The site on this YCII-related domain-containing protein from Actinomycetes posed a mixed chemical problem: hydrophobic side chains lay among acidic ones, beside a loop with exposed backbone. A binder had to cover the greasy surface while accommodating the polar groups around it.

Target sequence: MYFVATGTITHPDEIGPHMPEEIRVLDELREQGVVKEVFRLAVGSGVINILEAGSLEEARAHLGRLPFVALGFMNFEYAEVARLQPSRDR

Starting nanobody (VHH): QVQLQESGGGLVQSGGSLRLSCAASRNILIFSTTGWYRQAPGNQRELVASITSGGSTNYVDSVKGRFTISRDIAENTVYLQMNSLNPEDTAVYYCKGKLENIYTNIDYWGKGTQVTVSS

All structures and changes in binding described here were computed, not measured. Nanobody numbering is sequential along the chain. A script chose the replacements, making each set in the current lead, the best design up to that point.

## Variant 1

L99F, I102R, Y103L and N105G altered CDR3. L99 had touched target P12 and D13, and I102 target M19 and I23. Y103 had sat among target I9, V47, F68 and M74, hydrogen-bonding to E22, while N105 had bonded to the target backbone at A42 and G44.

After these replacements, the binder was predicted to hold on far more loosely than the starting design. No reliable pose emerged, leaving the cause unresolved.

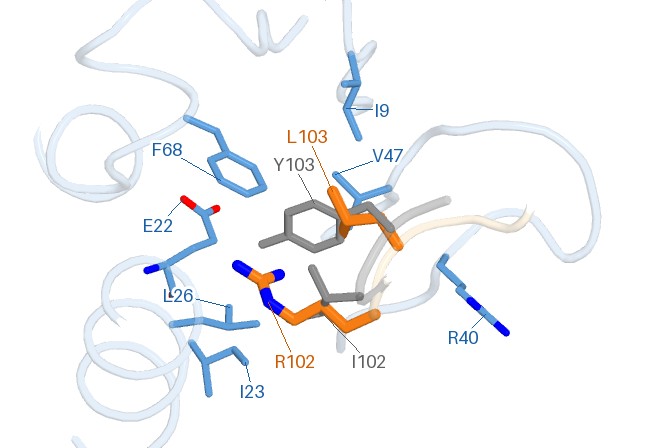
Y103L and I102R laid onto the earlier pose near target I9, E22, I23 and F68, with old side chains gray, new ones orange and target residues blue. These views use one predicted model apiece and draw its polar contacts as dashes; the description keeps to bonds found in a majority of the models.

## Variant 2

R26K changed a CDR1 residue salt-bridged to target D13, T52S a CDR2 residue without steady contact, and Y103F the ring bonded to target E22. According to the prediction, they made the binder better at holding the target, and it became the current lead.

K26 bridged to both D13 and E14 of the target. F103 lost the E22 hydrogen bond and exchanged contact with target M74 for M19. Better charge pairing or a less polar ring could explain the gain.

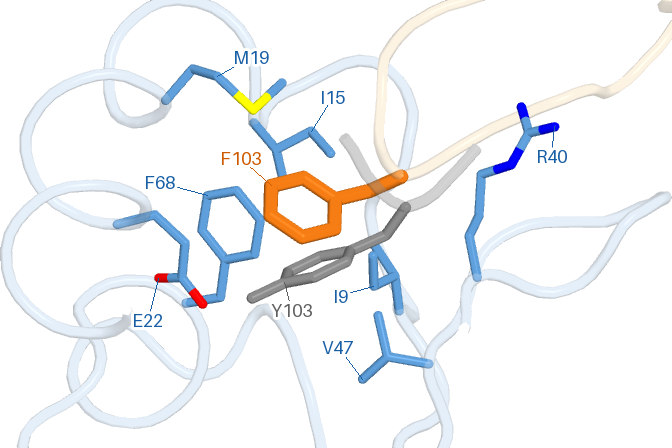
Y103F among target I9, M19, E22, V47 and F68.

## Variant 3

I102E, F103L and N105Q replaced the contact with target I23, the pocket-filling ring and the amide bonded to target A42. The modelled interaction lost much of its strength against the current lead. The binder could not be placed with confidence; perhaps leucine underfilled the pocket, or glutamate suited its hydrophobic neighbour poorly.

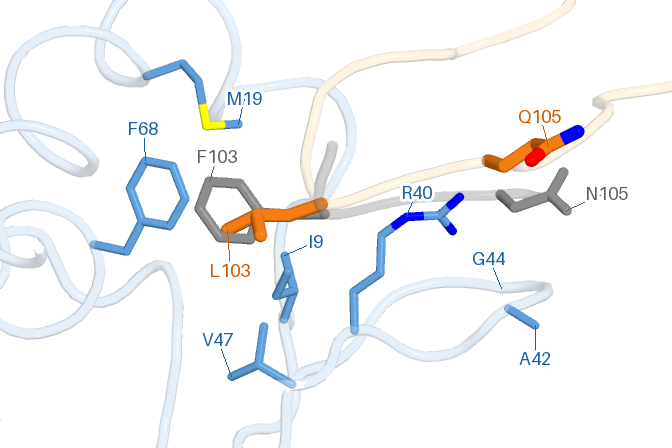
F103L and N105Q near target I9, A42, G44 and F68.

## Variant 4

K26R and F103Y restored starting residues at the acidic patch and the pocket, while T104I and N105R replaced side chains bonded to target S45 and A42. Together they weakened predicted binding.

I104 reached target I9, P12 and I15, and Y103 regained the E22 bond. However, the bridge to target E14 and the bonds to A42 and G46 disappeared, which may have outweighed the added packing.

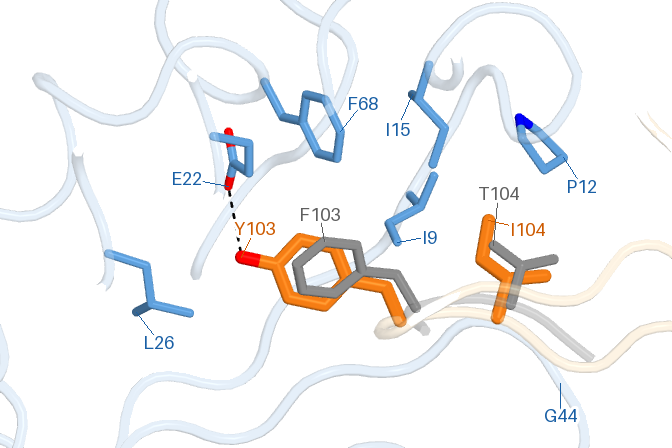
F103Y and T104I near target I9, P12, I15 and E22.

## Variant 5

I102L changed the residue resting on target I23, and F103Y the ring lying between target M19, E22 and F68. Afterwards, the binder was expected to hold on more loosely than the current lead.

L102 shifted to target M19, while Y103 left M19 and bonded to E22. That bond possibly failed to repay the cost of burying a hydroxyl, though leucine may also have contributed.

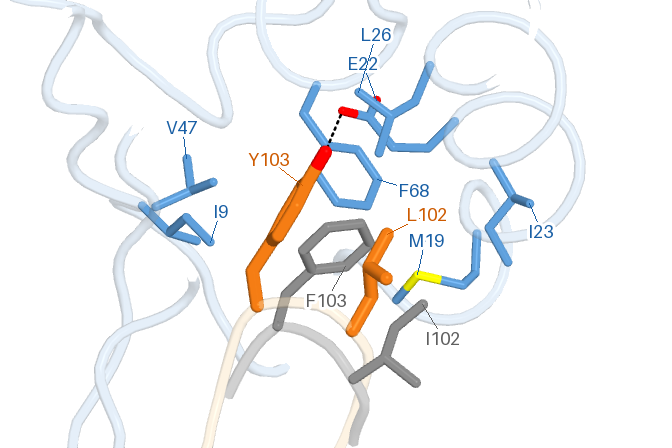
F103Y and I102L beside target M19, E22, I23 and F68.

## Variant 6

I102V, N105Y and Y108L replaced residues that, respectively, touched target I23, bonded to A42 and grazed P12. The prediction made this binder worse at holding the target.

V102 moved to target M19, and L108 had no lasting contact. Y105 leaned on target V43 but lost the A42 bond, suggesting that packing was a poor substitute for asparagine's amide.

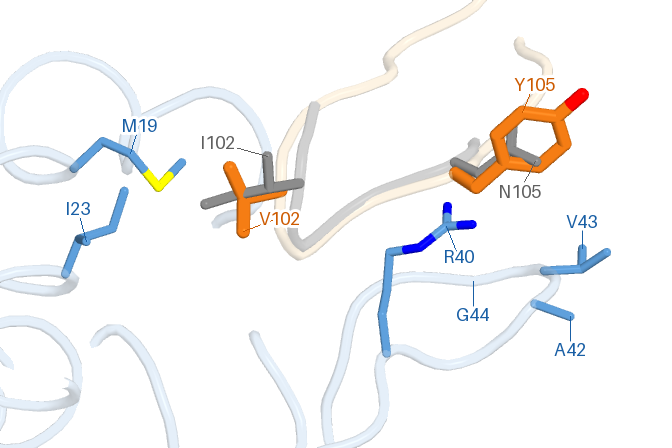
N105Y and I102V near target M19, I23, A42 and V43.

## Variant 7

K26A, N101Q and I106L changed the partner of target D13 and E14, a contact with target M19, and a residue covering target P12, G44 and S45. The computed interaction fell far below the current lead in strength. There was no dependable pose, although alanine's inability to form salt bridges was one plausible cause.

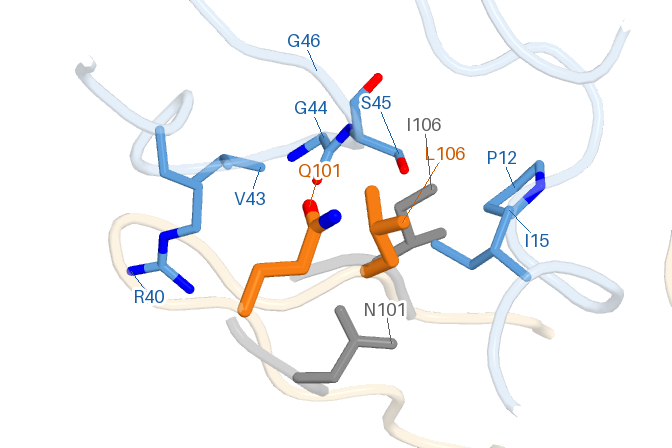
N101Q and I106L laid onto the earlier pose near target P12, G44 and S45.

## Variant 8

K26N, I102E, F103I and T104K replaced the salt-bridging lysine, the contact with target I23, the pocket ring and the hydroxyl bonded to target S45. They greatly weakened predicted binding. The pose was too uncertain to interpret, but losing the ring or bringing charges near hydrophobic surface could each have been costly.

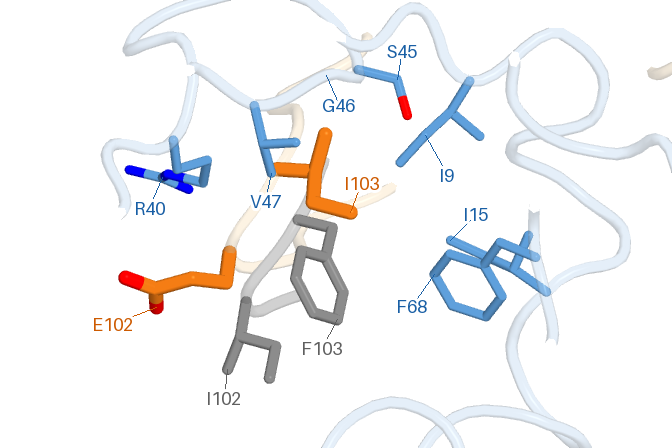
F103I and I102E laid onto the earlier pose near target I9, R40, V47 and F68.

## Variant 9

T104I replaced the threonine bonded to target S45, and Y108I a ring that only brushed target P12. With both, the binder was predicted to hold on more tightly than the current lead, and it took over that role.

I104 lay against target I9, P12, I15 and S45. F103 gained target I23 but lost I9, V47 and its backbone bond to G46. The added hydrophobic burial at 104 probably helped, although it was not tested alone.

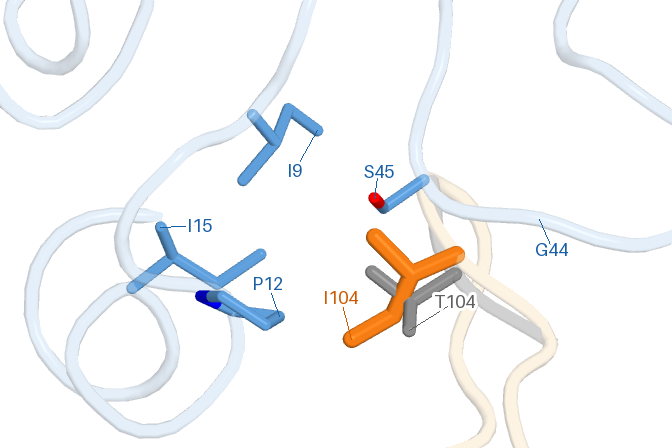
T104I among target I9, P12, I15 and S45.

## Variant 10

N105Y replaced the amide bonded to target A42, and I108Y a residue without steady contact. By the prediction, the pair left the binder worse at holding the target.

Y105 again traded the A42 bond for contact with V43, and Y108 skimmed target P12. Elsewhere, K26 lost its bridge to target E14. The repeated pattern suggested that asparagine's hydrogen bond mattered.

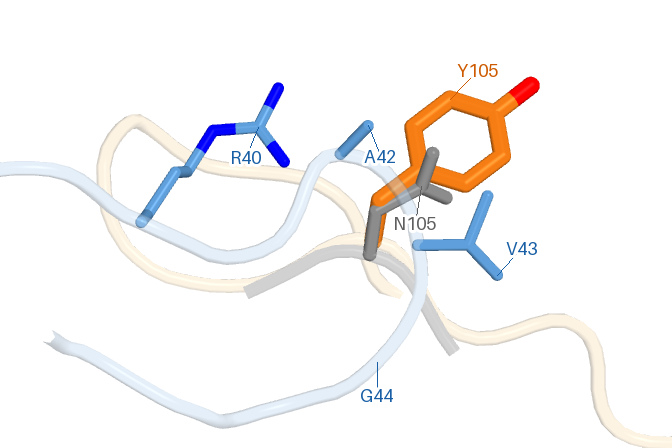
N105Y beside target A42, V43 and G44.

## Variant 11

I102L changed a residue now touching target M19 and I23 and backbone-bonded to R40; I106T changed one covering target P12, G44 and S45. The modelled interaction lost strength against the current lead. L102 kept only I23 and T106 only G44, so reduced hydrophobic coverage was a likely reason.

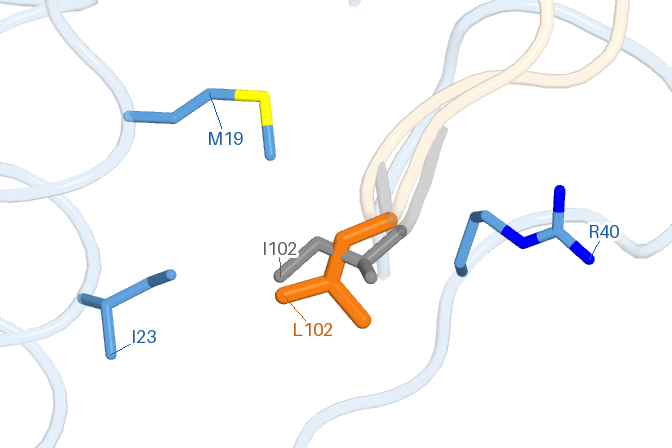
I102L near target M19, I23 and R40.

## Variant 12

L99I, N101S and F103M altered contacts with target P12 and D13, with M19, and with the pocket, respectively. They sharply weakened computed binding. No trustworthy pose was available to explain this, though flexible methionine may have been a poor stand-in for a flat ring.

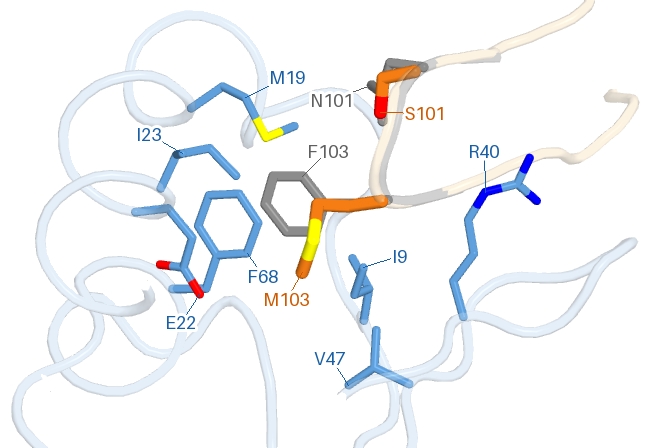
F103M and N101S near target M19, E22, I23 and F68.

## Variant 13

L99F enlarged the residue on target P12 and D13, and F103W the ring against target M19, E22, I23 and F68. The resulting binder was predicted to hold on far more loosely than the current lead.

W103 added target I9, but F99 lost target D13, K26 its bridge to E14, and I102 its contact with I23. The extra bulk may have displaced neighbouring parts of the interface.

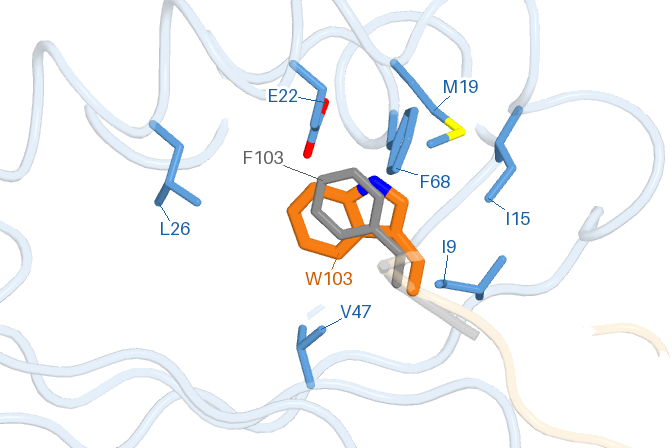
F103W among target I9, M19, E22 and F68.

## Variant 14

I102Y, I104V, I106L and I108Y replaced CDR3 isoleucines. I102 had touched target M19 and I23, I104 and I106 had shared target P12 and S45, and I108 had no steady partner. According to the prediction, the set made the binder better at holding the target, giving a new current lead.

Y102 kept target I23 and the backbone bond to R40, V104 kept I9, P12 and S45, and L106 kept P12 and G44. Y108 grazed the target, and N105 gained target V43. Since several contacts were also lost, the improvement had no clear structural explanation.

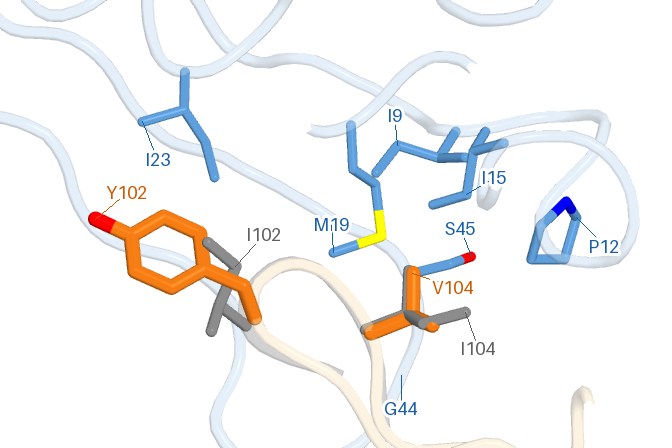
I104V and I102Y near target I9, P12, M19 and I23.

## Variant 15

N101R, Y102A, L106Y and Y108L changed residues on target M19, on I23, on P12 and G44, and at the interface edge. The predicted interaction lost a great deal of strength against the current lead. Its geometry was uncertain, so lost packing at 102 and crowding at 106 remained guesses.

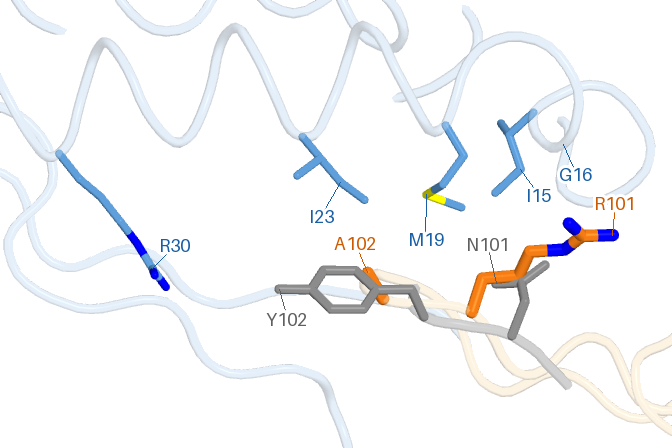
Y102A and N101R near target I15, M19 and I23.

## Variant 16

N101S and Y102F altered contacts with target M19 and I23, while V104S and N105M replaced the residue on target I9 and P12 and the amide bonded to A42. They severely weakened predicted binding. No convincing pose resulted; a smaller, polar residue at 104 and the missing amide at 105 were possible causes.

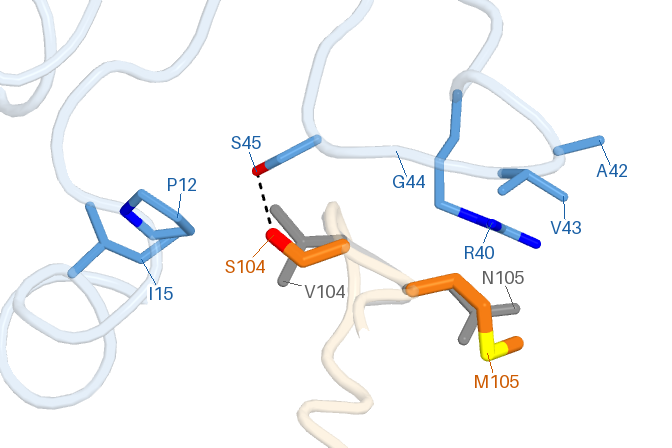
V104S and N105M near target P12, A42, G44 and S45.

## The resulting design

Variant 14 was the best overall, carrying R26K, T52S, I102Y, Y103F, T104V and I106L relative to the start. It was predicted to bind far better than the starting nanobody, with moderate confidence in the modelled interface.

Final sequence: QVQLQESGGGLVQSGGSLRLSCAASKNILIFSTTGWYRQAPGNQRELVASISSGGSTNYVDSVKGRFTISRDIAENTVYLQMNSLNPEDTAVYYCKGKLENYFVNLDYWGKGTQVTVSS

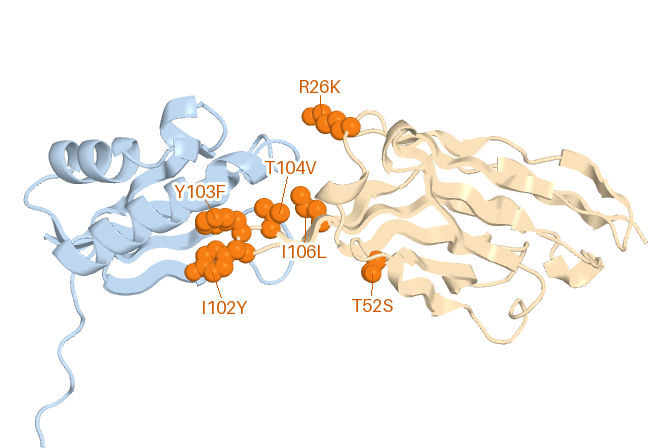
The whole final complex, with the target pale blue, the binder pale orange and side chains differing from the start as orange spheres.

The predictions favored an interface carried by CDR3. They pointed to phenylalanine at 103 against target M19, E22, I23 and F68, valine or isoleucine at 104 over target I9 and P12, and asparagine at 105 to bond with the target's loop backbone. Around this core, the leads had tyrosine or isoleucine at 102 on target I23, N101 on target M19, and L99 with isoleucine or leucine at 106 on target P12. In CDR1, lysine at 26 paired with target D13 and E14.

Because replacements always came in groups, these preferences remained inferences. On that evidence, the predictions favored avoiding non-aromatic residues or tryptophan at 103, charges at 102, and the loss of K26, L99, N101 or N105.